The target is the delta subunit of a bacterial methyl-viologen-reducing hydrogenase: MARIVGFCCNYTAQVPVDVLEKEGVIGEGVIIRRLPCTGRLQVSELLDAFSDGAEAVFVAGCKMETCHNKTGSLRASKRVKYAKSLIEELGMDPQLVEMFFADRGSTADVVEAIKEMEKRTTKRSA

Our starting binder is a 68-residue minibinder: SVEKIVERIIKILEKFIEEAKKGGKGKRKIIKLIKVLKKILRRYAKKASPKLKERAKKATKRVAKVIN

Computed backbone of the complex, before any changes:
């Protein structure tokens, strides 16, 4: 059974995640972890999700023009890039870790990120 | 395969252990990565052959020496 862990900042994704949970759209096997800011998310925390059983990990951060913390999403994207290189060295598909940028309050952006990662976990691994 | 993943984790742990021994900037971050990789190794090694489980045990002992 696939397990997906998303890291979302409270400022961008709080309302969309609350709505999705209330409507039952977030499926079994998807966990959204809310953080004060994704810009403080460390590479080790991204990888630690895999140690807990995750098959895919994503980060949903603010777009630059709407980001409360102007550099937070940029820092998160750089850490995701490094995390991709690490899992690739492990023999995993680097696409199993991904960065998404979401508009504030956009349930569509969060749903799209979840759907994309579900798609990636159903691909056959080499 | 589980076997390939376990083997690759061990190789990367050994690489990071050597990097941590050098010291300098980033040692704390490398140690955090080593700790996480050890956790991932334990998860995958449960499904590995007995021979590969033994290699994983040896790598875990090396981790303990570095983080002391």

The site on the target is mostly helical. It offers hydrophobic side chains, including Val43, Leu47, Phe50, Leu86 and Leu90, the acids Asp48, Asp52 and Glu89, and loop residues such as Gly91 and Met92. Every structure and binding effect here is a model's prediction, not an experimental result.

We compare each mutant with the template, the best design so far. Edits are always in the binder, and at the outset the model cannot place that binder reliably on the target.

We begin with I5M/V36Y, which is predicted to be deleterious. It puts a flexible methionine in helix 1 and a bulky aromatic in helix 2. With no dependable pose before or after, contacts cannot tell us why.

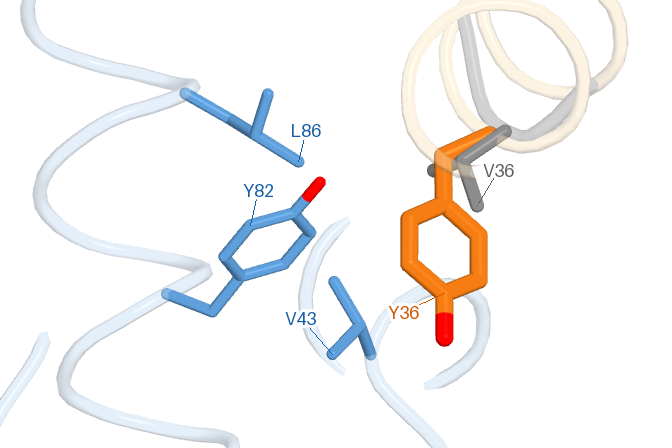
V36Y near target Val43, Tyr82 and Leu86, with the old binder laid onto the new pose; in the close-ups, old side chains are gray, new ones orange and target residues blue. Only one of the repeated predictions is pictured each time, with dashes for its possible hydrogen bonds; the description keeps to bonds found in a majority of the models.

For K32E/L33Q, the predicted effect is negative. Helix 2 has a charge reversed and a leucine made polar, and the binder's position stays uncertain.

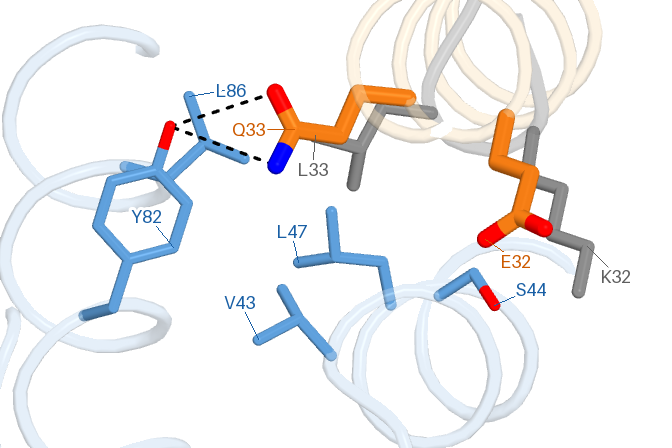
K32E/L33Q with target Val43, Ser44, Leu47, Tyr82 and Leu86.

Next comes L37V/K39P, predicted to be deleterious. Again there is no reliable pose to inspect, though valine and especially proline are generally less comfortable in a helix than the residues they replace.

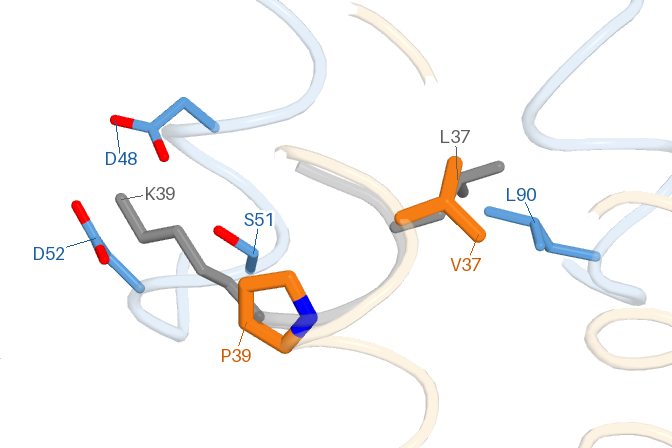
L37V/K39P with target Asp48, Ser51, Asp52 and Leu90.

K32R/L33Q has a negative predicted effect. This time position 32 stays positive, so suspicion falls on the glutamine shared with the earlier mutant, although neither has a trustworthy pose and L33Q is not tested alone.

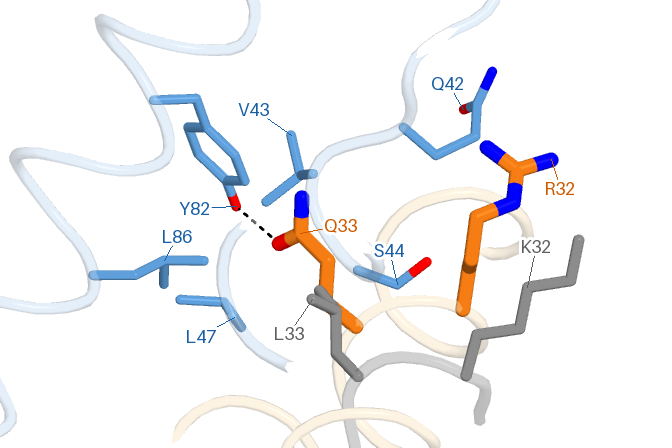
K32R/L33Q with target Gln42, Val43, Ser44, Leu47, Tyr82 and Leu86.

Now take I40M, in helix 2. It is predicted to be strongly beneficial. A confident pose appears, with binder Met40 lying against target Leu47, Phe50, Ser51 and Leu90. Methionine is longer and more flexible than isoleucine, and unbranched, which plausibly lets it settle into this largely hydrophobic patch. This mutant becomes the template.

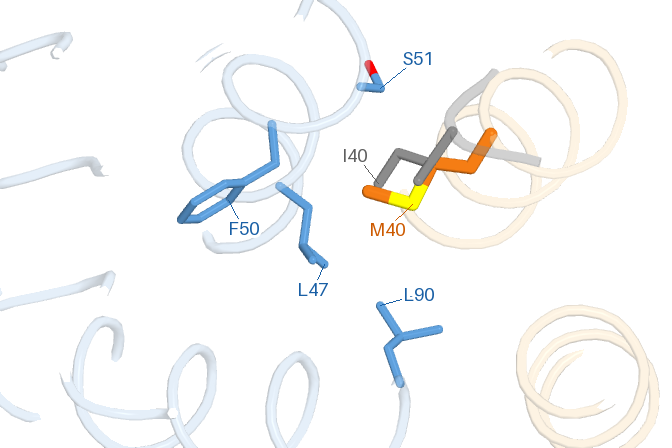
I40M with target Leu47, Phe50, Ser51 and Leu90.

R8K/K39R is predicted to be strongly deleterious, though both edits conserve charge. In helix 1, Arg8 touches target Leu90 and Gly91, while Lys8 keeps only Leu90. In helix 2, Lys39 forms salt bridges with target Asp48 and Asp52 and rests on Ser51, while Arg39 keeps only the Asp48 bridge. Binder Leu37 gains contact with Leu90, but Met40 loses Leu47 and Phe50. Side-chain shape seems to matter as well as charge, though we cannot apportion the loss.

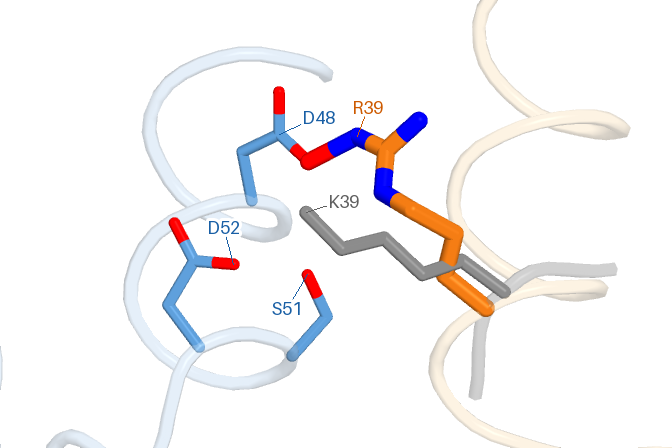
K39R with target Asp48, Ser51 and Asp52.

With L33S, the predicted effect is large and negative. The template's Leu33 sits against target Val43 and Ser44; with serine, the confident pose disappears. A small polar group probably cannot cover Val43, which also fits the poor showing of both Gln33 mutants.

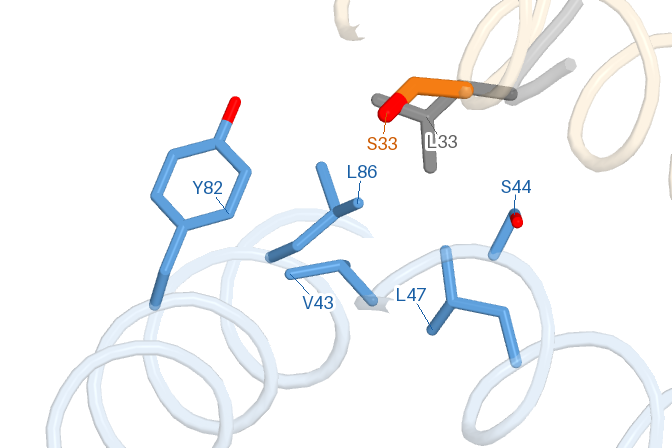
L33S with target Val43, Ser44, Leu47, Tyr82 and Leu86.

K29P is predicted to be neutral. Binder Lys29 lies near target Arg79, positive beside positive, and Pro29 makes no lasting contact. Perhaps the repulsion is mild, or proline's cost to helix 2 cancels the relief. We keep the lysine.

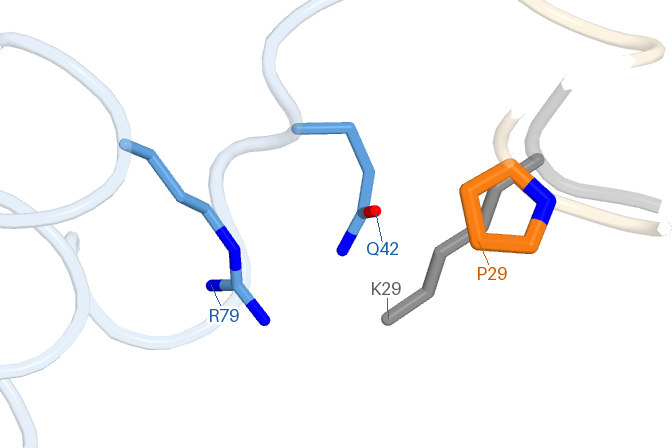
K29P with target Gln42 and Arg79.

I12R/K39H has a strongly negative predicted effect. In the template, Ile12 of helix 1 contacts target Glu89 and Leu90, and Lys39 pairs with the aspartates; the mutant has no reliable pose. Arginine brings charge to a hydrophobic contact, and histidine is short and mostly uncharged, so either could be responsible.

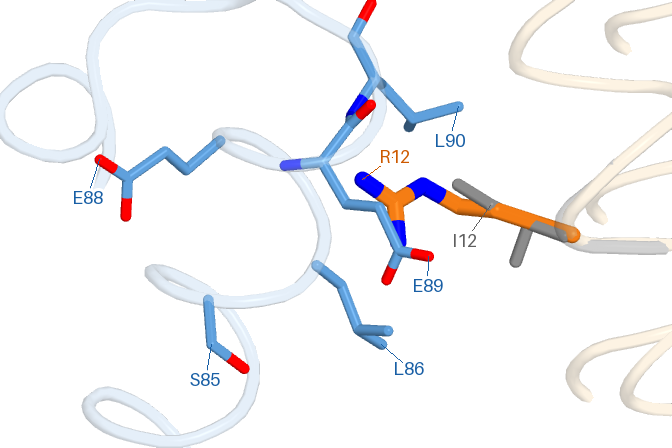
I12R, laid onto the template's pose, with target Ser85, Leu86, Glu88, Glu89 and Leu90.

Turning to R8I/K15R, we find it predicted to be highly deleterious. It alters both the Arg8 contact with target Leu90 and Gly91 and the salt bridge from binder Lys15 to target Glu89. The pose becomes uncertain, and this pair alone cannot say which edit matters.

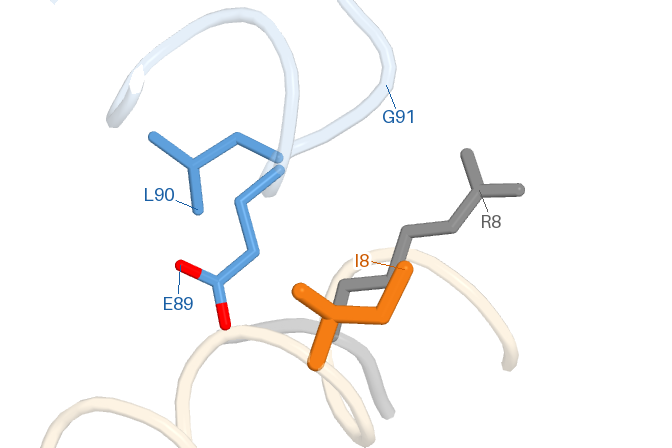
R8I with target Glu89, Leu90 and Gly91.

V36I adds just a methylene group, and its predicted effect is strongly negative. Binder Val36 nestles against target Ser44, Leu47 and Asp48, whereas with isoleucine the binder is no longer placed confidently. I read this as a tight space, consistent with the earlier Tyr36 mutant.

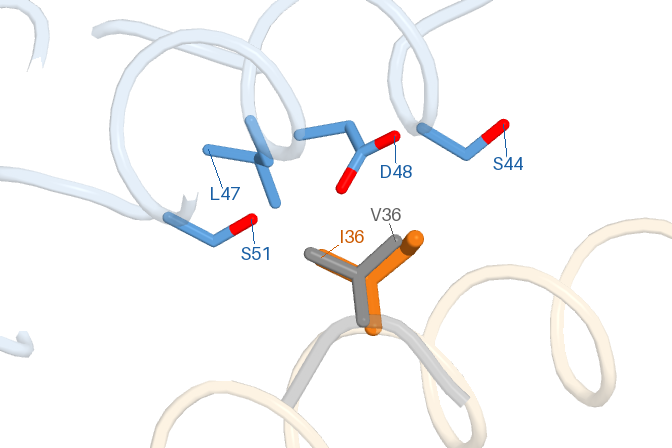
V36I with target Ser44, Leu47, Asp48 and Ser51.

R8I on its own is predicted to be strongly deleterious. The pose is lost without any edit at Lys15, so K15R remains an open question. Short, branched isoleucine may be unable to lie along target Leu90 and reach Gly91 as arginine does.

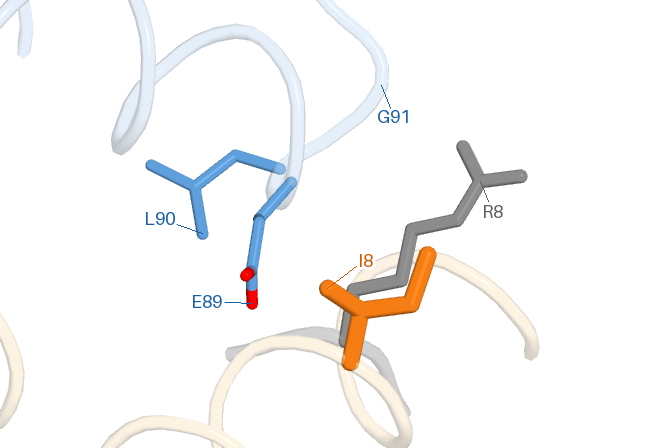
R8I alone, with target Glu89, Leu90 and Gly91.

For R8M/K32P, the predicted effect is sharply negative, and again no dependable pose remains. Methionine offers length without arginine's polar tip. Binder Lys32 only grazes target Ser44, but a proline there could distort helix 2, so the cause is ambiguous.

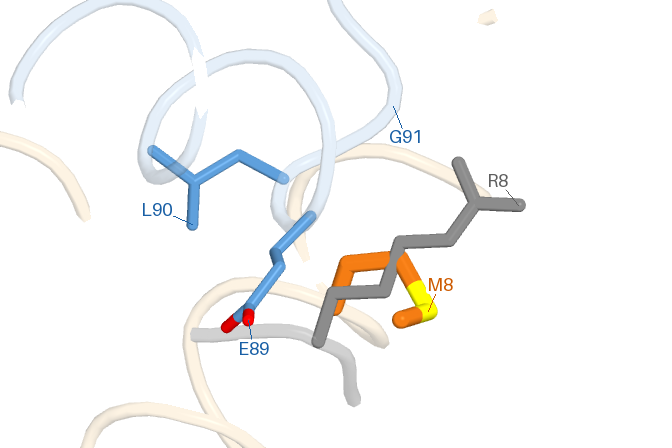
R8M with target Glu89, Leu90 and Gly91.

R8Q/L37F is predicted to be neutral. Gln8 retains target Leu90 but not Gly91. Where Leu37 only brushes Leu90, the larger Phe37 presses against both Leu47 and Leu90. Meanwhile binder Phe16 loses target Leu86, and Met40 loses Leu47 and Phe50, so gains and losses may cancel. Notice that the pose survives with arginine, lysine or glutamine at position 8, hinting that a long side chain with a polar end suits it. The template is unchanged.

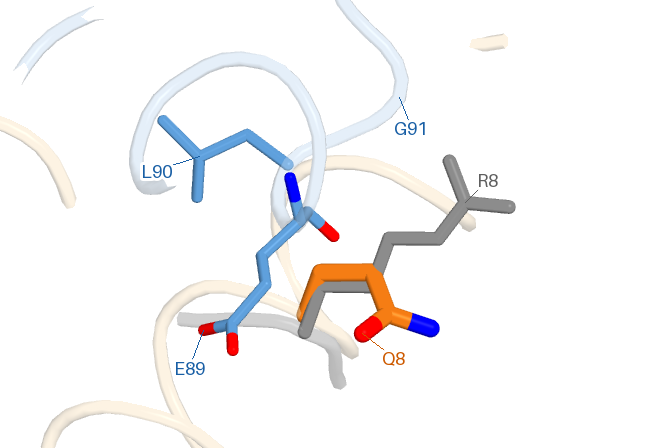
R8Q with target Glu89, Leu90 and Gly91.

I12L/K32D is predicted to be beneficial. Ile12 contacts target Glu89 and Leu90, whereas Leu12 contacts Leu86 and Leu90, a more hydrophobic pairing. Asp32 skims target Ser44 just as lysine does, and binder Met40 slips off Phe50. The leucine's fit is a tempting explanation, but aspartate could also help by offsetting the many positive charges of helix 2. Both edits enter the template.

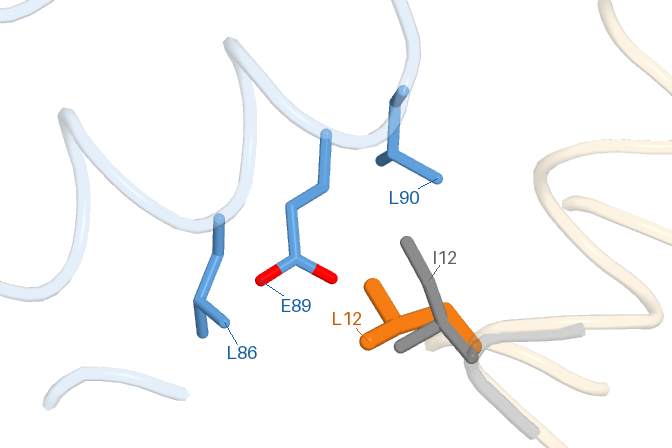
I12L with target Leu86, Glu89 and Leu90.

For I5M/A59M, the predicted effect is positive. Ile5 has no persistent target contact, but Met5 reaches target Met92, extending the hydrophobic interface. Position 59, in helix 3, makes no steady contact as either residue. Binder Met40 regains Phe50, while Leu12 loses Leu86. Met5 offers the more direct explanation, though we cannot exclude an indirect effect of Met59, and I5M brought no predicted gain earlier when paired with V36Y. We carry both edits forward.

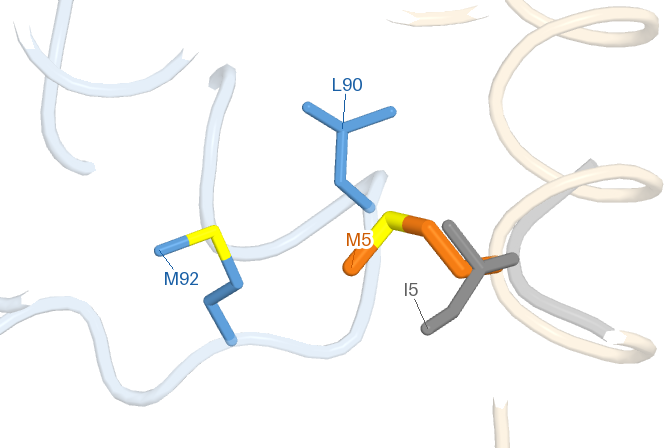
I5M with target Leu90 and Met92.

That gives the best design overall, I5M/I12L/K32D/I40M/A59M, with a confident modelled interface and a large predicted advantage over the start: SVEKMVERIIKLLEKFIEEAKKGGKGKRKIIDLIKVLKKMLRRYAKKASPKLKERAKKMTKRVAKVIN

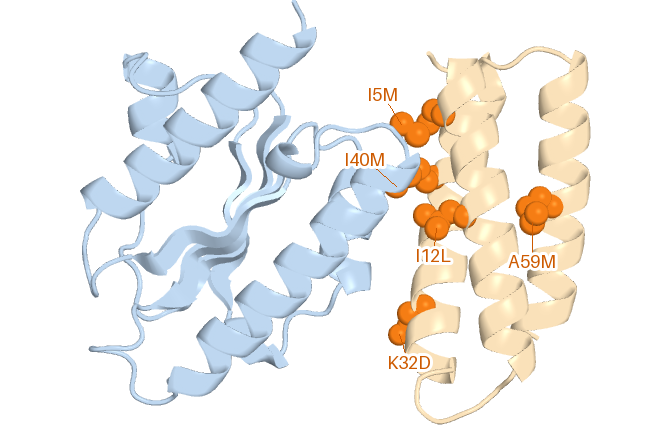
The whole final complex, with the target pale blue, the binder pale orange and the side chains that differ from the start as orange spheres.

So what does this target want from a binder? The predictions favor hydrophobic packing from two helices. On helix 2, they favor flexible Met40 against target Phe50, Ser51 and Leu90, Leu33 over Val43 and Ser44, and compact Val36 beside Leu47. On helix 1, the favored design lays Leu12 on target Leu90, Phe16 on Leu86 and Met5 on Met92, although their individual contributions are not isolated.

Around that core, the predictions favor binder Lys39 bridging target Asp48 and Asp52, and a long, polar-tipped residue such as Arg8 along Leu90 and Gly91, with Lys15 paired to Glu89. They argue against a polar residue at binder position 33, extra bulk at 36 and isoleucine at 8, and less directly against charge at 12 or replacing Lys39. Even a conservative swap can carry a large predicted cost on this surface.